Interviewer: The target is Nonstructural protein, with this sequence: MIHYQFSIYDSKAGAYLPPFILPREEMAIRTFGDCINATDHQFSLHPEDYTLFRLGTWDDETARFTPEANGPHPVGNGVEFIRHQSPDYDHAAETSQDPKLETFSHEPSVLTSATGSNSTE

The starting nanobody, numbered sequentially along its chain, is: QVQLQESGGGLVQAGGSLRLSCKASGIKFSEAFTTWYRQAPGKERELVALITTRGGTFTVDSVKGRFTISRDNVQNTVYLEMNNLKPEDTAVYYCNAYNRRSRESYWGQGTQVTVSS

Predicted complex (target, then binder):
């Protein structure tokens, strides 16, 4: 099965964050969007600084990574995923395919943590 | 049908300036994630700058402060203003528009920029 490799570019650090693999781009879009809209995730504090990129594919039958032919392919910047004043259309369109997030790929810490519990300080 | 057309490239001396244009039909740049890439001879195509659907911009460190990306929604055109050009900036410059809904990536034909020393 083909999986997709992603990273998030942090424009203030000038670097791509540790990459992660998900079975579908729609899962990466949804999870990144959830991080952007979380109460105290670092992506939600400065959404303009974070850009989601697709890096290539991974084949779980051969363990082969194949990079995007033209380098990291941009998917979207964090400001495009803001929901609280956002056009519902952009986010709803991102869920037009199977929206179910599967757990068979582990979710990388960059998407799930960014100190989500810190909002209670 | 989506079409992107780059223009504005050419030959310029080091320290000079150029303004590239990417004009679109079949897609609105206000609704697409738009990126400039460049490819020098014998090298991989690399990211240069991007503009979000909401107008936020970013440029890579190697061109920061020298290149500016912008968008004119009325003309449906994205620009790359390049100042203080260096020979290392010599490349074919490509415009990309990405529709996340369809997962379709659209490329222009490219425009040559040559910076003489």
């Amino acid at each position: 099965m083909i999986h997709y490799q992603f990273s998030i570019y942090d424009s203030k650090a000038g670097a791509y964050l540790p990459p992660f693999i998900l079975p579908r781009e729609e899962m990466a879009i949804r999870t990144f969007g959830d991080c952007i809209n979380a109460t105290d995730h670092q992506f939600s504090l400065h959404p303009e600084d974070y850009t989601l990129f697709r890096l290539g594919t991974w084949d779980d039958e051969t363990a082969r990574f194949t990079p995007e032919a033209n380098g990291p392919h941009p998917v979207g910047n964090g400001v495009e995923f803001i929901r609280h004043q956002s056009p519902d259309y952009d986010h709803a369109a991102e869920t037009s395919q199977d929206p179910k997030l599967e757990t068979f790929s582990h979710e990388p810490s960059v998407l799930t943590s960014a100190t989500g519990s810190n909002s209670t300080e | 049908q989506v079409q992107l057309q780059e223009s504005g490239g050419g030959l310029v001396q080091a320290g000079g300036s150029l303004r590239l244009s990417c004009k679109a039909s079949g897609i609105k740049f206000s609704e697409a994630f738009t990126t400039w890439y460049r490819q020098a001879p014998g090298k991989e195509r690399e990211l240069v700058a991007l503009i979000t659907t909401r107008g936020g911009t970013f440029t890579v460190d190697s061109v920061k402060g020298r290149f500016t990306i912008s968008r004119d929604n009325v003309q449906n055109t994205v620009y790359l203003e390049m100042n203080n050009l260096k020979p290392e900036d010599t490349a074919v410059y490509y415009c990309n528009a990405y529709n996340r809904r369809s997962r379709e990536s659209y490329w222009g034909q490219g425009t040559q920029v040559t910076v003489s020393s």

Designer: Every structure and outcome here reflects a computed view of the interface, and none is a laboratory measurement.

Interviewer: The first trial makes T52F+R54G in the binder's CDR2. What happens?

Designer: Predicted binding is reduced, so the starting design remains the reference, the best design so far, on which each trial builds. Binder T52 rests against target N77, V79 and E80, while binder R54 lies against target V79 and hydrogen bonds to its backbone. Glycine has no side chain to make that bond, but the variant has no reliable pose, and neither mutation can be singled out.

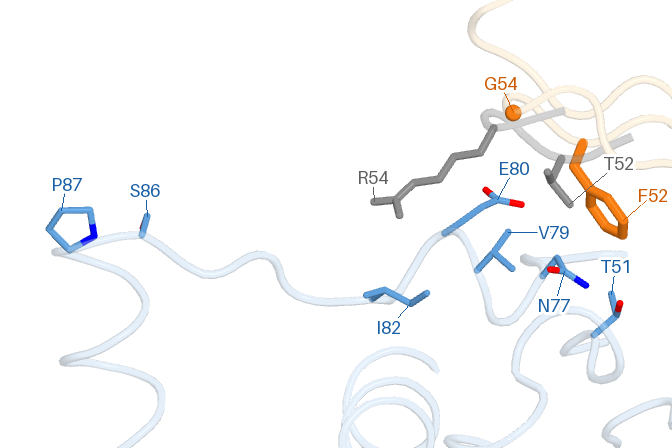
T52F+R54G near target N77, V79 and E80, with old side chains in gray, new ones in orange and target residues in blue. In every panel, a dashed line is a polar contact in that particular model; the text follows the consensus of the predictions, so the two can differ.

Interviewer: What about F33L, in CDR1?

Designer: Predicted binding is essentially unchanged, and the reference keeps F33. The phenylalanine spreads across target T51, P74, V75, G76, N77 and E80, whereas leucine reaches only P74 and V75. Hydrophobic contact with that proline and valine may be the useful part of the job.

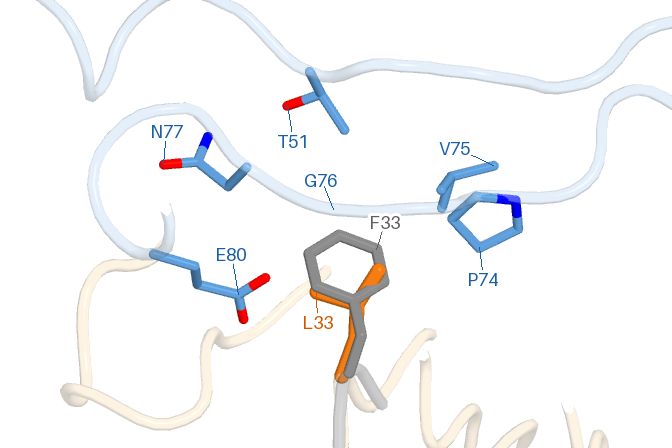
F33L beside target T51, P74, V75 and G76.

Interviewer: How does F33D+T35I+Y98H+R100K fare?

Designer: Predicted affinity falls sharply. In the reference, binder F33 and T35 meet target P74. In CDR3, Y98 hydrogen bonds to target E25 and R54, and R100 forms a salt bridge with target E80 while lying against I29, V75 and F81. The variant cannot be placed with confidence. Putting aspartate on a largely nonpolar patch near E80 is one plausible cost among several.

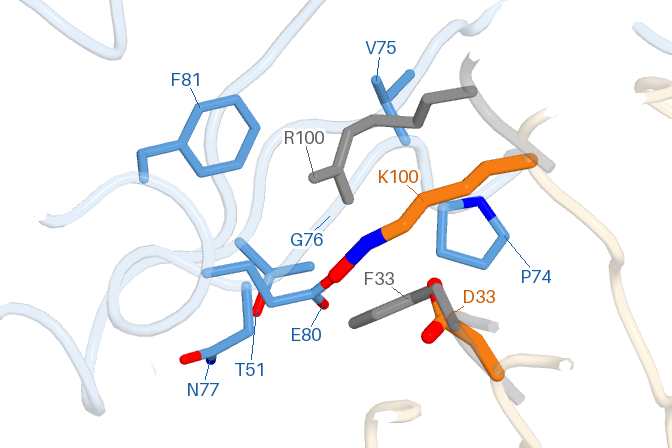
R100K and F33D among target P74, V75, E80 and F81.

Interviewer: And F33Y+Y98R+R101L+R103Y?

Designer: That set is computed to be strongly unfavorable. It replaces the hydrogen-bonding tyrosine at binder position 98 and removes the charge that lets binder R103 pair with target E26. It also adds a hydroxyl to the ring at 33 and changes binder R101, which has no lasting target contact. With the new pose uncertain, I can only suspect the polar links.

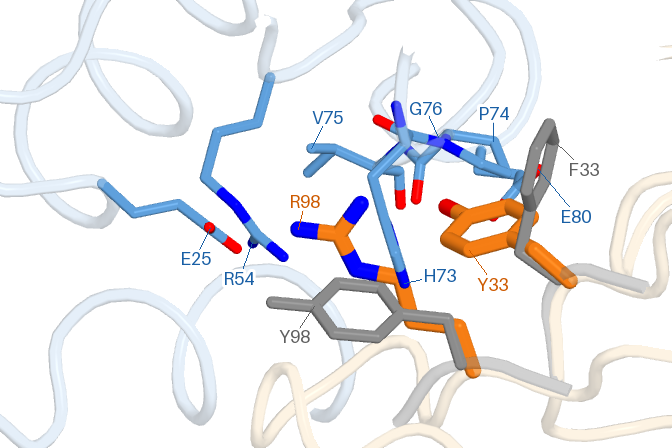
F33Y and Y98R, laid onto the reference pose, near target E25, R54, H73 and P74.

Interviewer: What does T35S+N96R do?

Designer: It is predicted to destabilize the complex greatly. Binder T35 sits against target P74, and N96 in CDR3 just grazes target H73 and P74. Serine gives up a methyl group, while arginine brings a long, charged chain where there may be little room. No dependable pose emerges to test either idea.

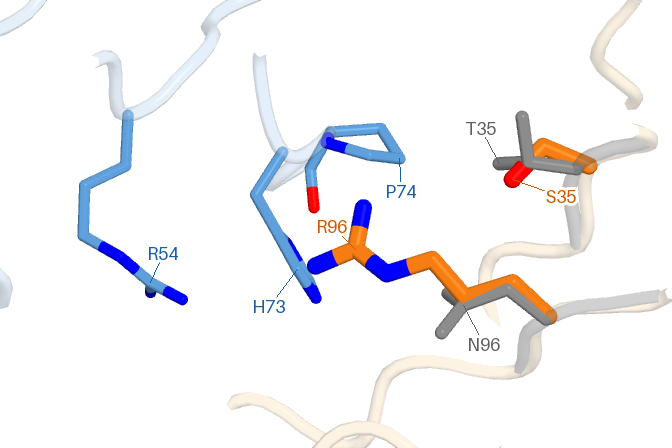
N96R and T35S, overlaid on the reference pose, with target R54, H73 and P74.

Interviewer: Next is L50N+T52H+R101I+S105Q.

Designer: This variant is predicted to bind far more weakly. Binder L50 lightly brushes target T51, binder T52 sits by target N77, V79 and E80, and binder S105 hydrogen bonds to target H73. Position 101 has no steady partner. Added polarity at 50 or a longer side chain at 105 could disturb the fit, but the new contacts are unresolved.

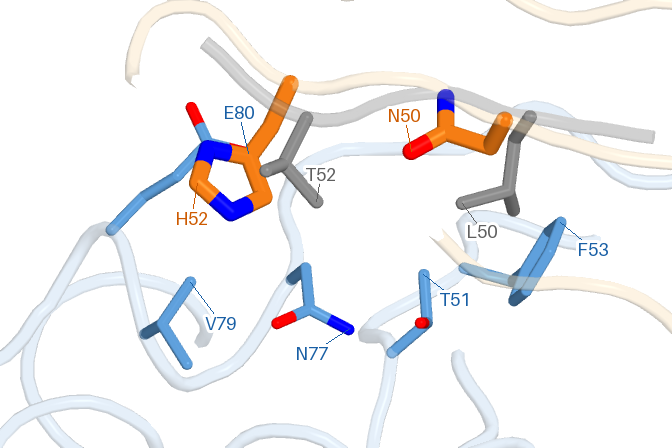
T52H and L50N near target T51, F53, N77 and E80.

Interviewer: What comes of R100Q+S105G, both in CDR3?

Designer: Predicted affinity falls. Glutamine lacks the charge for the salt bridge to target E80, and glycine lacks the hydroxyl that serine offers target H73. Either loss could matter, though the variant's placement is too uncertain to show what remains.

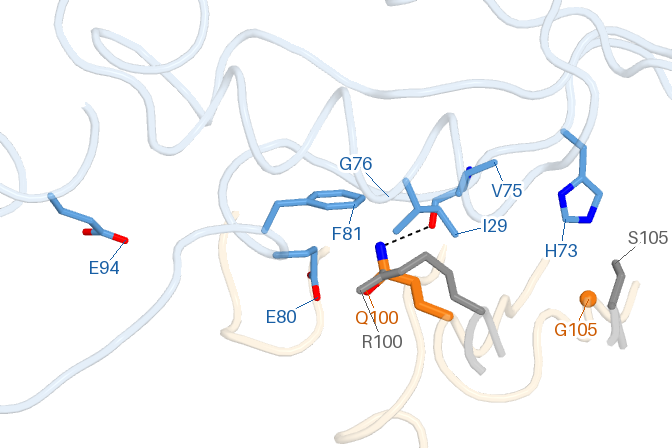
R100Q+S105G with target I29, H73, V75, E80 and F81.

Interviewer: And T52S+T53G+Y98L+R103N?

Designer: Predicted binding is greatly reduced. Leucine cannot reproduce the hydrogen bonds from binder Y98 to target E25 and R54, and asparagine cannot form a salt bridge with target E26. The CDR2 mutations also trim side chains near target E80. There is no trustworthy pose, and the loss belongs to the set as a whole.

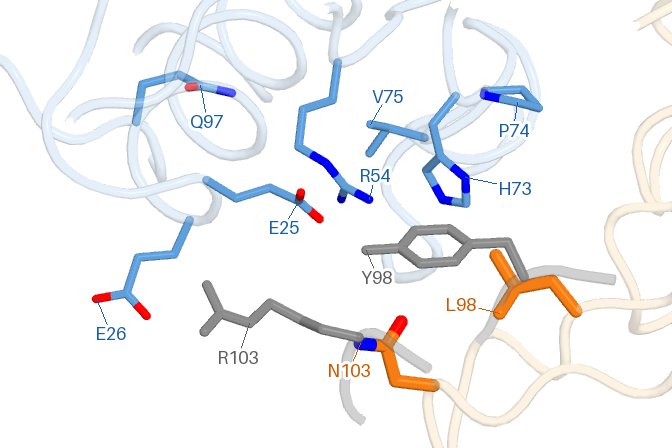
Y98L and R103N near target E25, E26, R54 and H73.

Interviewer: What about T53E alone?

Designer: It is computed to be highly unfavorable. Binder T53 makes only glancing contact with target E80, but glutamate would put a negative charge beside that acidic residue. Repulsion is a reasonable inference, although the variant has no settled pose to confirm it. A position can contribute little contact and still restrict what fits there.

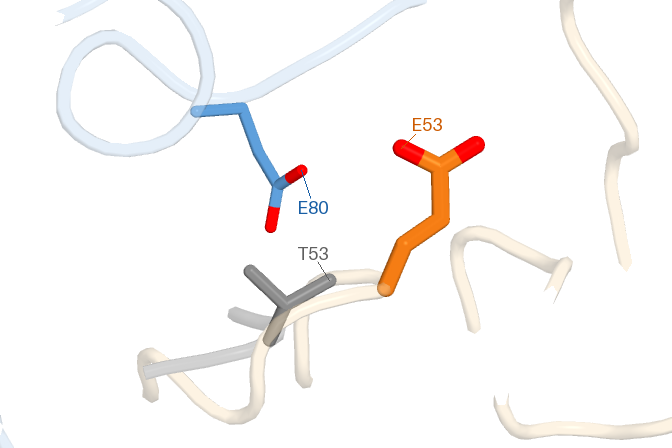
T53E beside target E80.

Interviewer: And S105D alone?

Designer: The variant is predicted to bind more weakly. Binder S105 touches target H73 and hydrogen bonds to it. Aspartate can also accept a hydrogen bond from histidine, and its placement here is uncertain, so the contacts don't explain the drop.

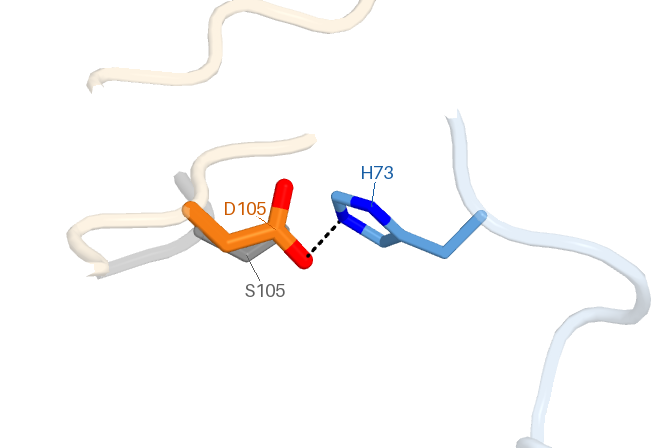
S105D beside target H73.

Interviewer: How does R54T+R103K turn out?

Designer: Predicted binding is improved, and this becomes the reference. Binder T54 gives up the arginine's contact and backbone hydrogen bond with target V79. Binder K103 keeps the salt bridge to target E26 but no longer leans on E25. The contacts alone don't account for the gain, and neither mutation can take the credit, but lysine appears sufficient for the charge pair.

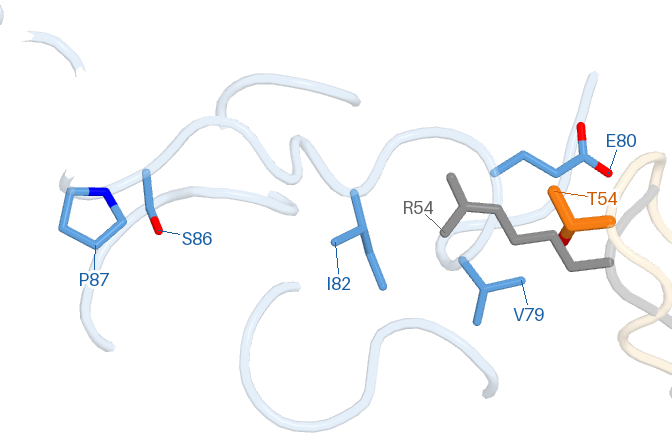
R54T near target V79, E80 and I82.

Interviewer: From that reference, what does F33P+T35V+T52N+K103V do?

Designer: Predicted affinity drops steeply. Valine at binder position 103 cannot pair with target E26, and proline at 33 removes the ring covering target P74 and V75 while constraining the backbone. The binder threonines that meet target P74 and N77 change too. Any of these could contribute, and no reliable pose separates them.

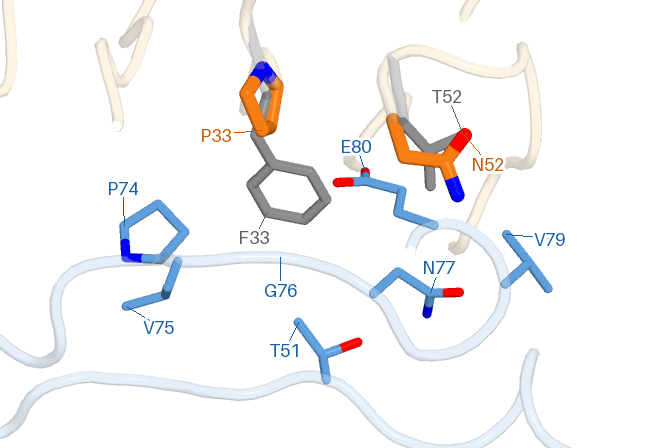
F33P and T52N, laid onto the reference pose, with target P74, V75, N77 and E80.

Interviewer: What about T54H?

Designer: It is computed to be unfavorable, so the binder keeps T54. Neither threonine nor histidine holds a steady contact with the target here, which leaves the result unexplained.

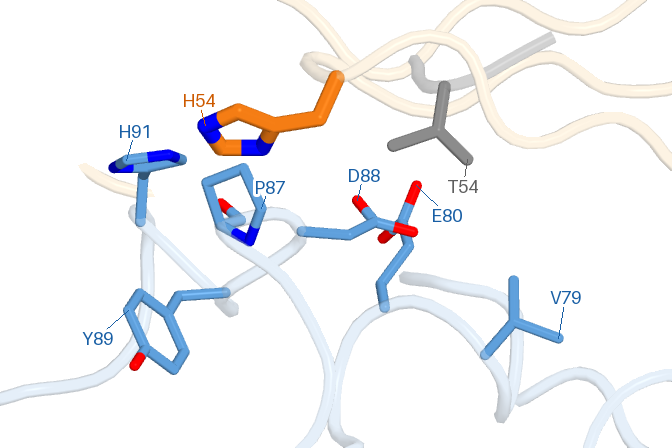
T54H with target V79, E80, P87 and D88.

Interviewer: Next comes F33L+T53Y+N96R+R100P.

Designer: That combination is predicted to destabilize the complex severely. Proline removes the arginine through which binder position 100 reaches target I29, V75, E80 and F81. Bulky side chains also arrive at 53 and 96, which previously only skimmed the target. F33L was neutral alone, so suspicion leans toward the others, but the new arrangement is unresolved.

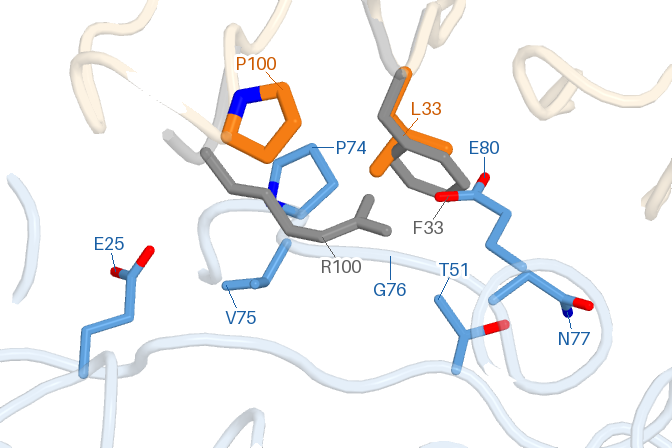
F33L and R100P, overlaid on the reference pose, near target P74, V75 and E80.

Interviewer: And F33L+F58T+Y98Q+S105V?

Designer: Predicted binding is much reduced. The binder loses aromatic rings at 33, at 58, which meets target Y9 and S11, and at 98, which lies against target E25, H73 and V75. Valine also cannot replace the hydrogen bond from binder S105 to target H73. Every set that changes Y98 has fared very poorly, but none isolates it, and this one again gives no clear pose.

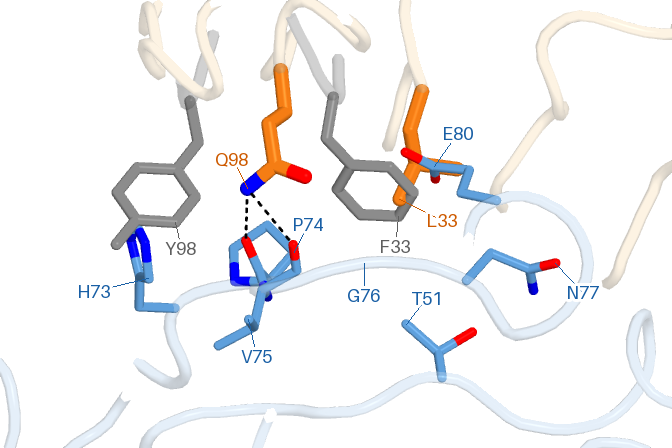
F33L and Y98Q near target H73, P74, V75 and G76.

Interviewer: What happens with F33L+T53E?

Designer: Predicted affinity falls, and the reference stands. Binder L33 now touches only target G76, in place of the phenylalanine's broad footprint, and binder E53 grazes target E80 as threonine did. The result again fits repulsion between the glutamates, though the contacts don't show why the loss is milder than with T53E alone on the starting design.

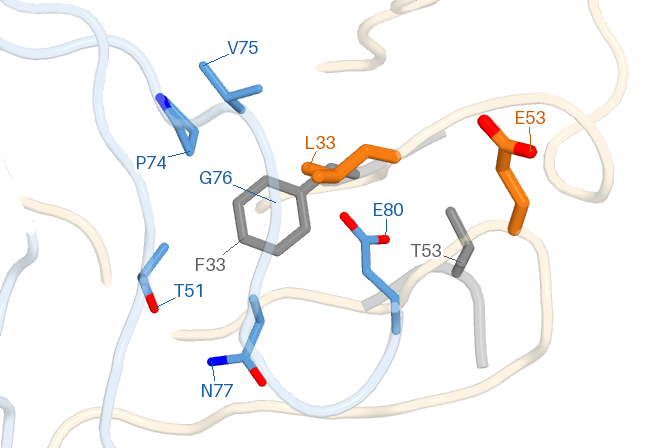
F33L+T53E with target P74, V75, G76 and E80.

Interviewer: How about F33L+T52F+G56V+S105D?

Designer: This variant is predicted to bind more tightly, and all four mutations enter the reference. Binder L33 draws back to target P74 and V75, while F52 covers target T51, G76, N77 and E80, all formerly touched by F33. Binder V56 reaches target N77 and V79, where glycine had no steady contact, and D105 keeps the hydrogen bond to target H73.

Elsewhere, binder L47 and L50 gain contact with target P74, and binder T54 with target V79. Binder Y37 loses target P74 and its hydrogen bond to the P72 backbone, and binder F58 loses target S11.

Interviewer: How does that square with the earlier trials?

Designer: F33L alone was neutral, S105D alone was unfavorable, and T52F was part of an unfavorable pair. Perhaps the smaller leucine makes room for a ring at 52, while valine extends the nonpolar surface. That is an inference, since the gain is shown only for the combination.

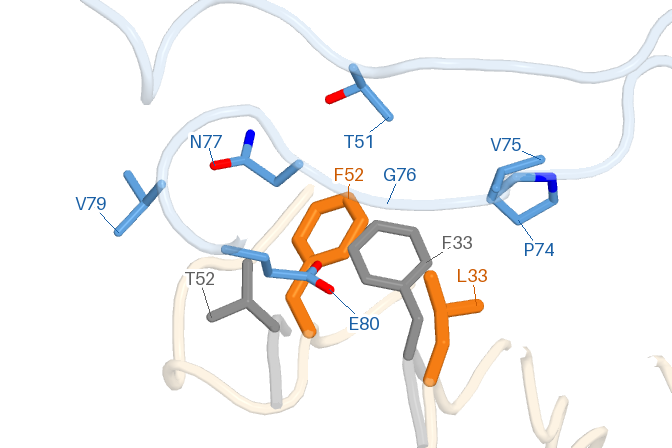
F33L and T52F among target T51, P74, V75, G76, N77 and E80.

Interviewer: What does F58L do on that background?

Designer: It is predicted to stabilize the complex and is carried forward. Leucine at this CDR2 position keeps the contact with target Y9 and adds target T51. A smaller, branched hydrophobic side chain may settle between them more easily than a flat ring.

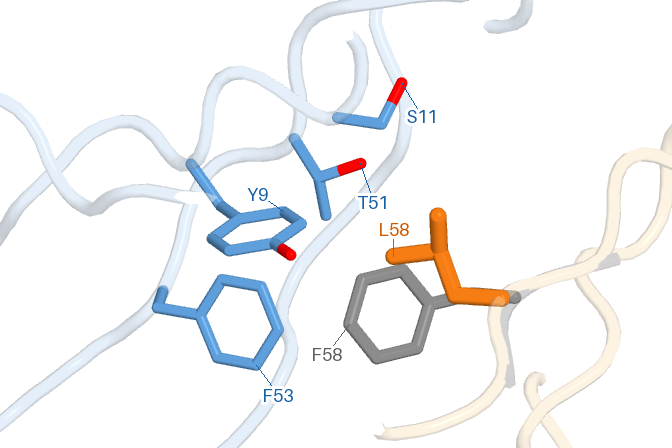
F58L near target Y9, S11, T51 and F53.

Interviewer: And L50V, also in CDR2?

Designer: Predicted affinity rises, making this the reference. Valine rests against target P74 just as leucine did, and binder F52 now reaches that proline too. The shorter side chain may let the neighboring ring move closer, so that a mutation can help without changing its own partner.

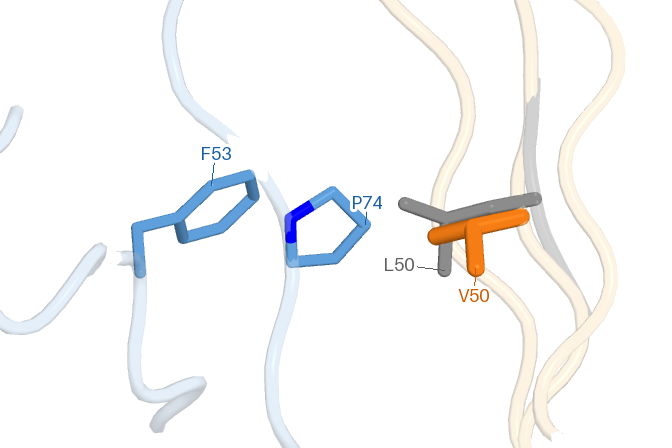
L50V beside target F53 and P74.

Interviewer: Which design comes out best overall?

Designer: The one carrying F33L+L50V+T52F+R54T+G56V+F58L+R103K+S105D. It is predicted to bind far more tightly than the start, and its interface is modelled with confidence. Its sequence is: QVQLQESGGGLVQAGGSLRLSCKASGIKFSEALTTWYRQAPGKERELVAVIFTTGVTLTVDSVKGRFTISRDNVQNTVYLEMNNLKPEDTAVYYCNAYNRRSKEDYWGQGTQVTVSS

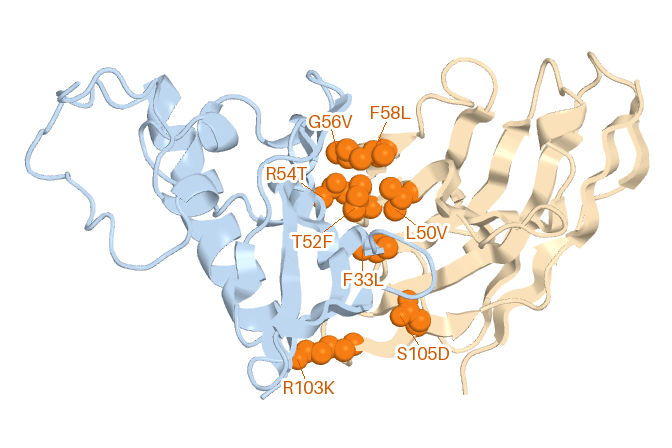
The whole final complex, with the target in pale blue, the binder in pale orange and side chains that differ from the start as orange spheres.

Interviewer: So what does this target want from a binder?

Designer: The predictions favor a fitted hydrophobic surface over the target's P74 to N77 strand and the adjoining V79 and E80. Binder L33, L47, V50 and F52 gather around target P74, binder V56 covers target N77 and V79, and binder T54 meets V79 and E80. Binder L58 ends up against target Y9 and F53, while framework Y37, R45 and W107 contact target N70. Size appears to matter in combination: a ring at binder position 52 does well alongside smaller aliphatic side chains at 33, 50 and 58.

Around that surface, they favor polar partners in CDR3. Tyrosine at 98 hydrogen bonds to target E25 and R54. Arginine at 100 pairs with target E80, bonds to the V75 backbone and lies against I29 and F81. A positive side chain at 103 pairs with target E26, and a small hydrogen-bonding one at 105 meets target H73, although aspartate there succeeds only in company. Support for 98, 100 and 103 comes from persistent contacts and grouped mutations, so their individual weights are uncertain.

The predictions disfavor glutamate at binder position 53, next to target E80, and histidine at 54. They also go against every combination tried that puts arginine at 96, replaces Y98 or removes the positive charge at 100 or 103.